Engineer: The target is an aminoglycoside phosphotransferase from Hyphomicrobiales: MSAVIQNDHDLIDAIDSLMRRMHDLGLPTRSMQGFYDVGEWLLCFEGAWMMAKDDPAHPLRREPSYQAIERYFADELA

The starting nanobody, numbered sequentially along its chain, is: EVQLVESGGRLVRTGGSLRLSCAASGFTSNTKGMGWFRQAPGKEREVVAAIYTRSGRTTHASFVKGRFTISRDNAKNTVYLQMNSLKPEDTAVYYCAATNTFALLDPEEYNYWGQGTQVTVSS

In silico complex, binder last:
Amino acid sequence: MSAVIQNDHDLIDAIDSLMRRMHDLGLPTRSMQGFYDVGEWLLCFEGAWMMAKDDPAHPLRREPSYQAIERYFADELA
Amino acid sequence: EVQLVESGGRLVRTGGSLRLSCAASGFTSNTKGMGWFRQAPGKEREVVAAIYTRSGRTTHASFVKGRFTISRDNAKNTVYLQMNSLKPEDTAVYYCAATNTFALLDPEEYNYWGQGTQVTVSS
């Protein structure tokens, strides 16, 4: 699931995988779901990014879907 | 000051194609996105497609179903909307707009708007 994101379908698949993994880890996704439902993919991802960006040991940072989305939006997140 | 000037709107027949242009100037580091919107008479303004100014990554409304594509030139001064397989329901005034937020799909988050260009699709 760490494939390079090349289009909207790849991005949505990566976000789906990330949110499923967050559920498995017991992390909240409620604020992300609102943005997901309206198709604001960057704002959706920012919910996870804000949890993990300043914690090098955060489990999300090891997740392939998190890494792929962060790379995809690297210019916006800088 | 951000300035946006649309061009290219005209009368076309059903099934036809049209390319809209938006000449843009005055962007700052705070300019995060640009979008194409449309408004038909009696309807609310709705997003058609949008682009992040830094990365150039794009998104499109589902109703376009691959018929419309947003793009920009290499100099990043002009944003385009390529419109194919046009239908009468695409008849609207098309607006170019810019936002200082990453909420690319929300017209209320856009602060800079062009004057609009009329697209009319005949049956």

Analyst: Every structure and outcome here is a computer prediction, with nothing measured in a lab.

Engineer: What happens with Y52I and R57N together in the binder's CDR2?

Analyst: Tyr52 rests against the target's Leu42, Phe73 and Glu76, while Arg57 lies against target Tyr72 and hydrogen-bonds to its backbone. The mutant ranks far lower and has no reliable pose. Shorter side chains probably lose those contacts, though neither mutation can be blamed individually.

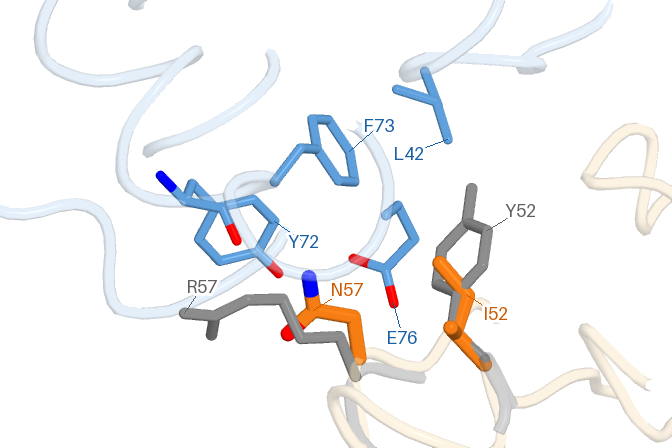
Y52I and R57N are overlaid on the parent pose, with old side chains gray, new ones orange, and target Leu42, Tyr72, Phe73 and Glu76 blue. The close-ups each come from a single predicted structure, whose polar contacts are dashed; some don't hold up in repeat predictions, and the text doesn't count them.

Engineer: What about F102Y with E109A, in CDR3?

Analyst: Phe102 contacts target Leu42 and Glu76, and Glu109 has no consistent partner on the target. The pair is predicted to weaken binding. The resulting pose is too uncertain to show which mutation matters.

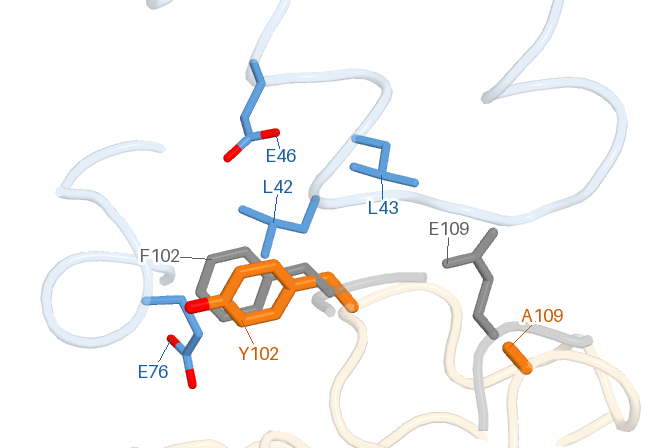
F102Y and E109A appear with target Leu42, Leu43, Glu46 and Glu76.

Engineer: And T59A, in CDR2?

Analyst: Thr59 only grazes target Asp8. Alanine is predicted to be tolerated, ranking about level. The faint contact disappears, so it probably contributes little, and the parent sequence keeps threonine.

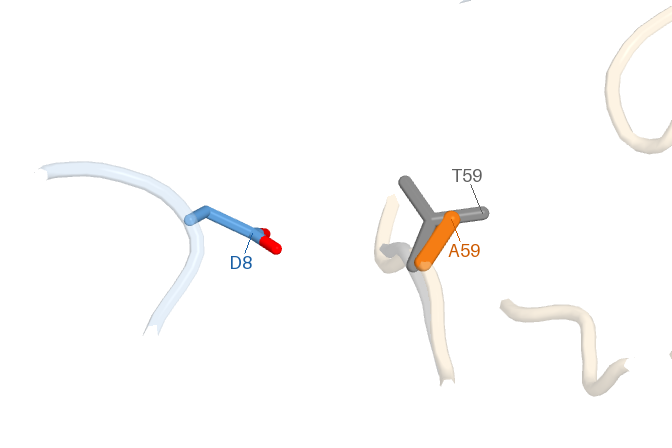
T59A is shown with target Asp8.

Engineer: How does S55E fare in the same loop?

Analyst: Ser55 hydrogen-bonds to target Glu76 through both backbone and side chain. Predicted affinity decreases sharply, and the binder cannot be placed with confidence. Glutamate likely replaces a small hydrogen-bond donor with a charge that Glu76 repels.

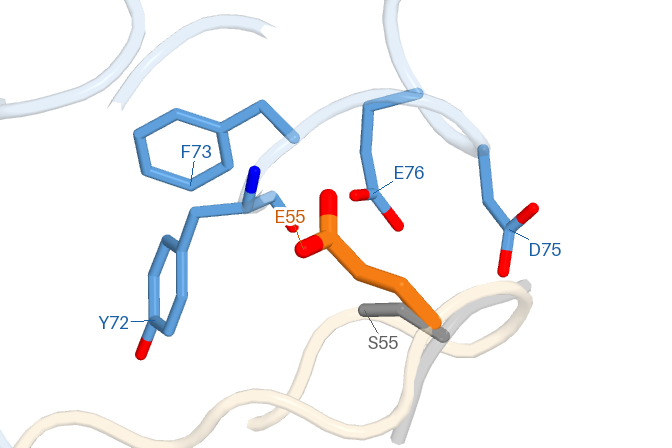
S55E is overlaid on the parent pose near target Tyr72, Phe73, Asp75 and Glu76.

Engineer: What do R54K and T58S do together in CDR2?

Analyst: Arg54 leans on target Asp75 and hydrogen-bonds to its backbone, while Thr58 brushes target Asp8. This mutant ranks higher and becomes the parent sequence. Both new residues keep those contacts, and binder Ser55 now also rests on Asp75. The loop may fit more closely, but the two mutations' effects cannot be separated.

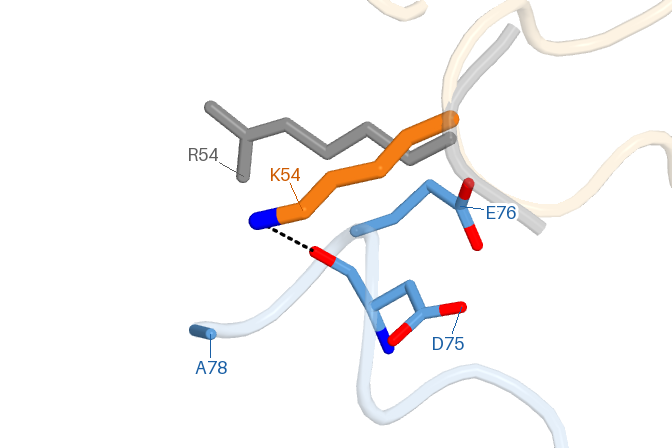
R54K appears with target Asp75, Glu76 and Ala78.

Engineer: How does T59A behave on this new parent sequence?

Analyst: Here Thr59 lightly contacts target Gly39 and Trp41. Predicted affinity is essentially unchanged, and threonine stays. Alanine makes no lasting contact, again suggesting that these light touches add little.

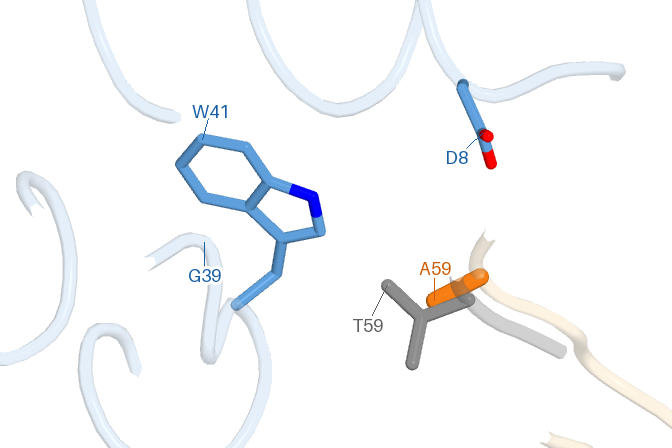
T59A is shown with target Asp8, Gly39 and Trp41.

Engineer: What about Y52V alone?

Analyst: Tyr52 now sits against target Leu42 and Glu76. Valine is predicted to be very damaging, and no dependable pose emerges. A short, branched side chain probably cannot cover the surface that tyrosine's ring fits.

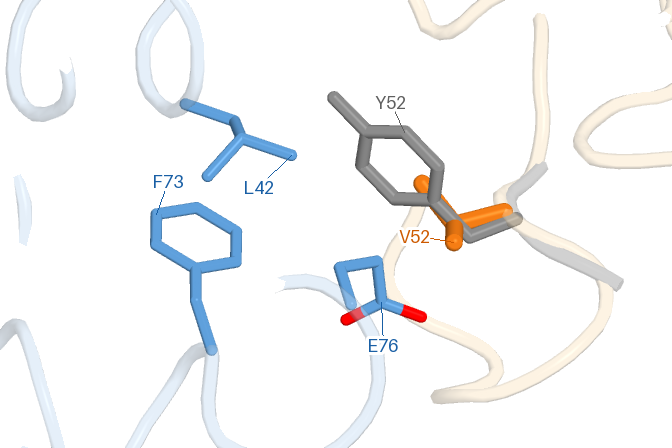
Y52V is overlaid on the parent pose beside target Leu42, Phe73 and Glu76.

Engineer: Back in CDR3, what does F102K do?

Analyst: Phe102 lies against target Leu42 and Glu76. Lysine is predicted to strengthen binding and joins the parent sequence. It keeps the Leu42 contact, forms a salt bridge with target Glu46 and hydrogen-bonds to the Glu76 backbone. Its hydrocarbon stem seems to stand in for the ring, while its positive tip suits the acidic surroundings.

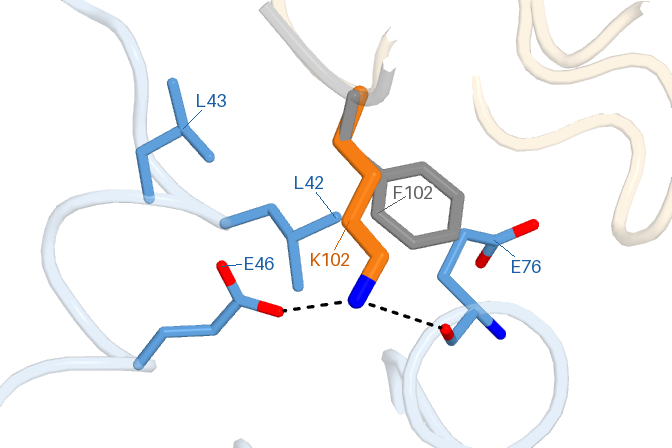
F102K appears with target Leu42, Leu43, Glu46 and Glu76.

Engineer: And a lysine in CDR2, T59K?

Analyst: Thr59 makes only glancing contact with target Asp8 in this parent sequence. The mutant ranks much lower, with no trustworthy pose. Since alanine is tolerated in earlier backgrounds, added length or charge is a likelier cause than losing threonine.

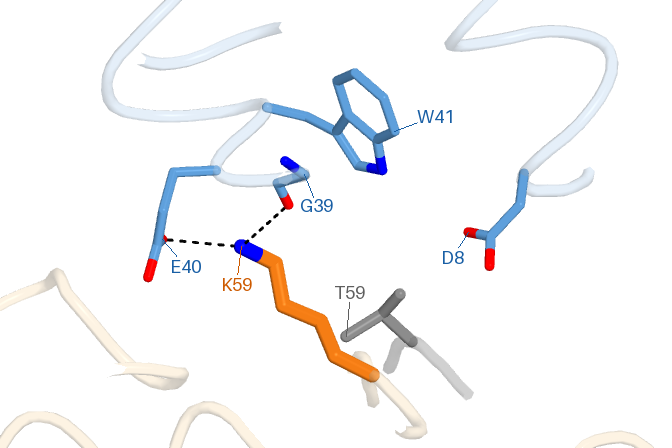
T59K is shown with target Asp8, Gly39, Glu40 and Trp41.

Engineer: What comes of D106Y in CDR3?

Analyst: Asp106 just reaches target Glu40. The ranking hardly moves, so the mutation is not kept. Tyrosine settles against Glu40, binder Arg57 gains contact with target Phe73, and binder Thr59 hydrogen-bonds to the backbone of target Gly39. Why these additions bring no predicted gain is unclear.

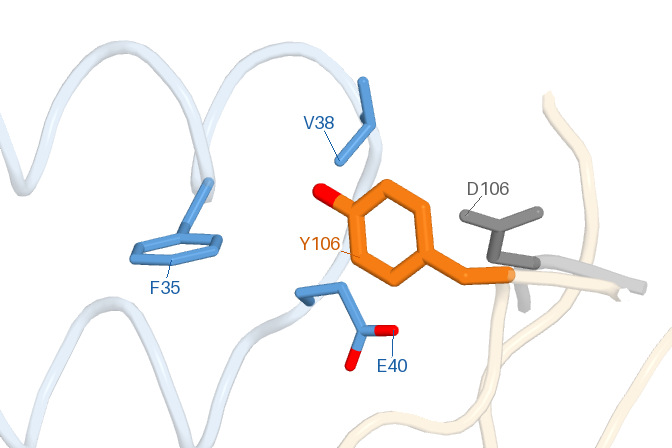
D106Y appears with target Phe35, Val38 and Glu40.

Engineer: How about K54P with R57I?

Analyst: Lys54 and Arg57 rest on target Asp75 and Tyr72 respectively, each hydrogen-bonding to its partner's backbone. Together the mutations are predicted to weaken binding greatly, leaving the pose unresolved. Neither new side chain can donate a hydrogen bond, and proline may distort the loop, so either could be responsible.

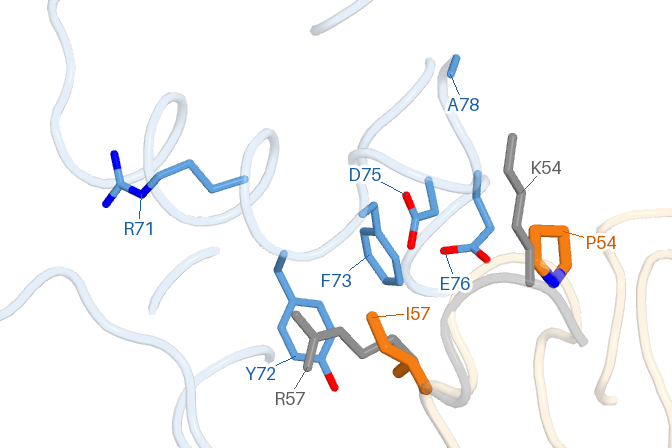
K54P and R57I are overlaid on the parent pose near target Tyr72, Phe73, Asp75 and Glu76.

Engineer: What does S55E do in the current parent sequence?

Analyst: Ser55 retains its hydrogen bonds to target Glu76 and also touches Asp75. Glutamate again ranks far lower, without a credible pose. Crowding and repulsion beside two acidic target residues are the likely reasons.

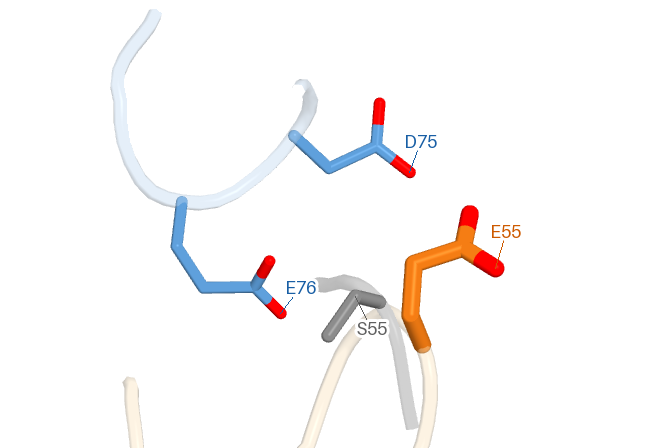
S55E is shown with target Asp75 and Glu76.

Engineer: And L105V, in CDR3?

Analyst: Leu105 lies against target Gly39 and Glu40, and its backbone hydrogen-bonds to Glu40. Predicted affinity increases, so valine enters the parent sequence. It keeps both Glu40 interactions and contacts target Val38 instead of Gly39, while the backbone of binder framework residue His60 gains a hydrogen bond to target Asp8. The smaller side chain may let the binder seat better.

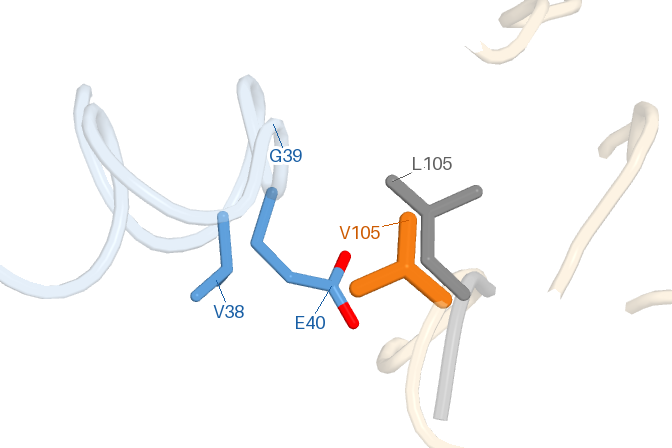
L105V appears with target Val38, Gly39 and Glu40.

Engineer: What happens when Y52N is paired with V105R?

Analyst: Tyr52 contacts target Leu42 and Glu76, and Val105 contacts target Val38 and Glu40. The combination is predicted to be severely damaging, and its placement is uncertain. Packing may suffer in both loops, but each mutation's share is unknown.

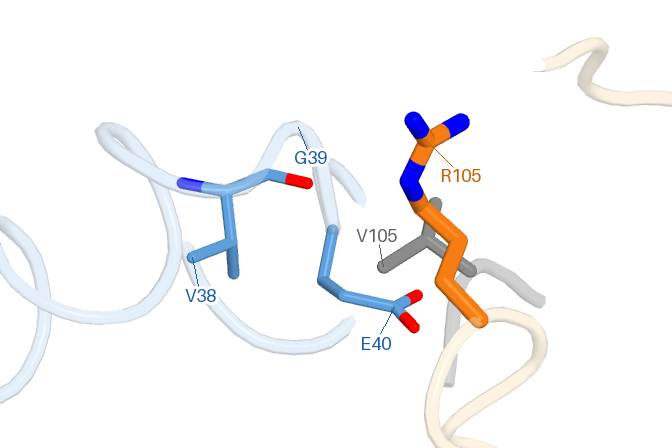
V105R is shown with target Val38, Gly39 and Glu40.

Engineer: What about a different aromatic residue, Y52W?

Analyst: Tyr52's ring covers target Leu42 and Glu76. Tryptophan ranks far lower. It keeps both contacts and adds target Phe73, but binder Lys102 loses its hydrogen bond to the Glu76 backbone. The larger ring may disturb this shared site, though the contacts hardly explain so large a drop.

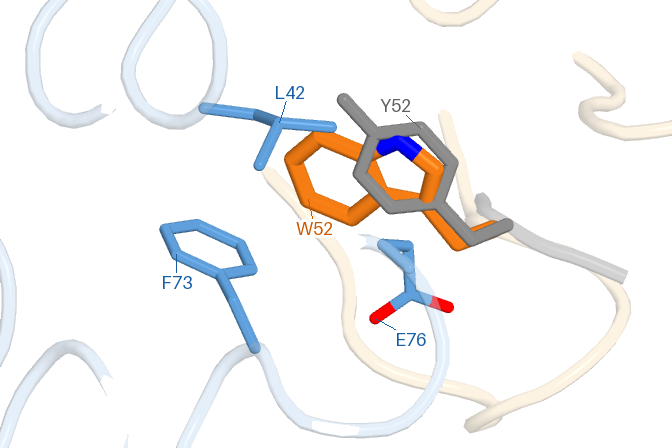
Y52W appears with target Leu42, Phe73 and Glu76.

Engineer: How does L104R fare in CDR3?

Analyst: Leu104 hydrogen-bonds to target Glu40 through its backbone. With arginine, predicted affinity decreases steeply and no clear pose remains. Arginine could make the same backbone bond, so the cause is uncertain, but its long, charged side chain may unsettle the loop.

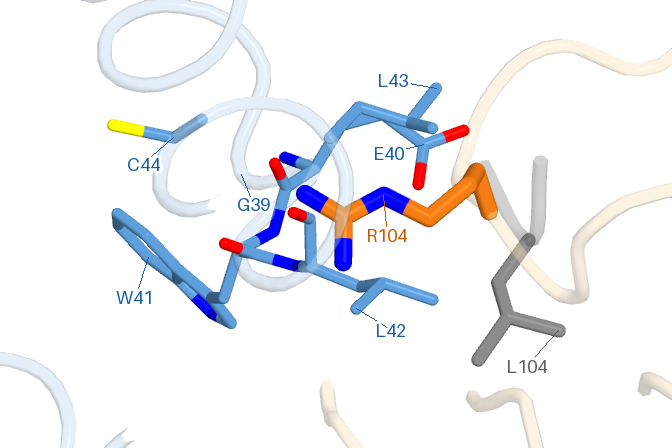
L104R is overlaid on the parent pose beside target Gly39 through Cys44.

Engineer: And Y52R?

Analyst: Tyr52 still rests on target Leu42 and Glu76. Arginine is predicted to weaken binding drastically and yields no reliable pose. A positive charge near Glu76 apparently cannot replace the fit of tyrosine's ring.

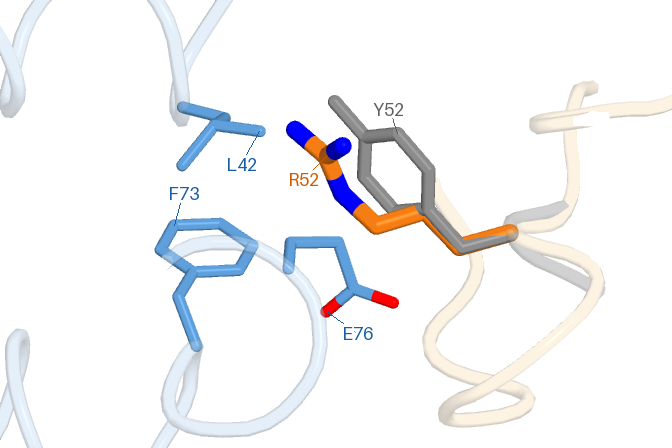
Y52R is overlaid on the parent pose near target Leu42, Phe73 and Glu76.

Engineer: What about T99I with V105Y, both in CDR3?

Analyst: Thr99 has no persistent target contact, while Val105 sits against target Val38 and Glu40, with a backbone hydrogen bond to the latter. The mutant ranks much lower and cannot be positioned confidently. Tyrosine may be too bulky, or isoleucine may reshape the loop.

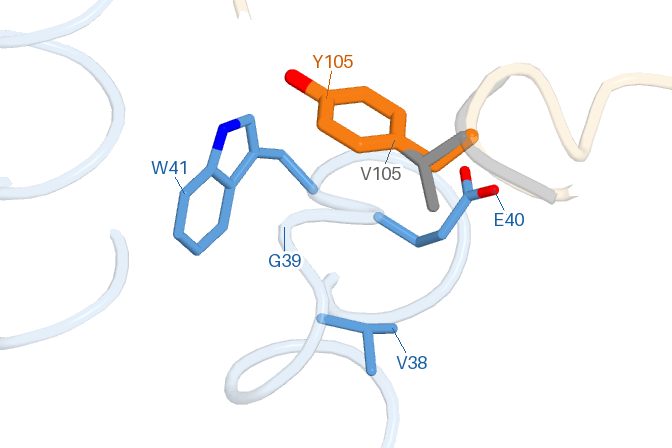
V105Y is shown with target Val38, Gly39, Glu40 and Trp41.

Engineer: Which design ranks highest overall?

Analyst: The one carrying R54K, T58S, F102K and L105V. It ranks far higher than the starting nanobody, and its interface is predicted with moderate confidence. Its sequence is: EVQLVESGGRLVRTGGSLRLSCAASGFTSNTKGMGWFRQAPGKEREVVAAIYTKSGRSTHASFVKGRFTISRDNAKNTVYLQMNSLKPEDTAVYYCAATNTKALVDPEEYNYWGQGTQVTVSS

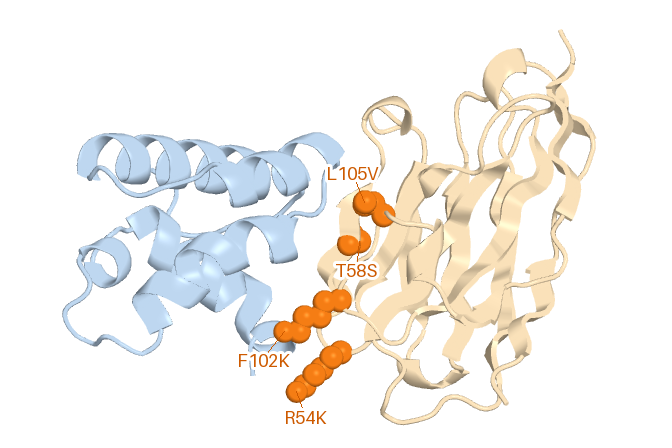
The whole final complex has the target in pale blue, the binder in pale orange and the side chains that differ from the start as orange spheres.

Engineer: So what does this target want from a binder?

Analyst: The predictions favor a close fit around the target's Leu42, with hydrogen-bond donors and well-placed positive charge for the acidic helical surface nearby. In CDR2, that means tyrosine at 52, where valine, tryptophan and arginine all rank far lower, and a small donor, Ser55, facing target Glu76. Binder Lys54 lies against target Asp75, and binder Arg57 engages target Tyr72 and Phe73, although neither position is mutated alone.

In CDR3, they favor lysine at 102, which reaches target Leu42, Glu46 and Glu76. Binder Leu104 and the compact Val105 hold target Glu40 through their backbones, with valine also touching target Val38. In the final model, binder Thr59 and His60 add hydrogen bonds to target Trp41 and Asp8 respectively.

The predictions argue against glutamate at binder position 55 and against adding positive charge indiscriminately: lysine at 59 and arginine at 52 or 104 are all predicted to be very damaging despite acidic target residues nearby. Extra contacts alone are also a poor guide, since neither D106Y nor Y52W ranks higher for making them.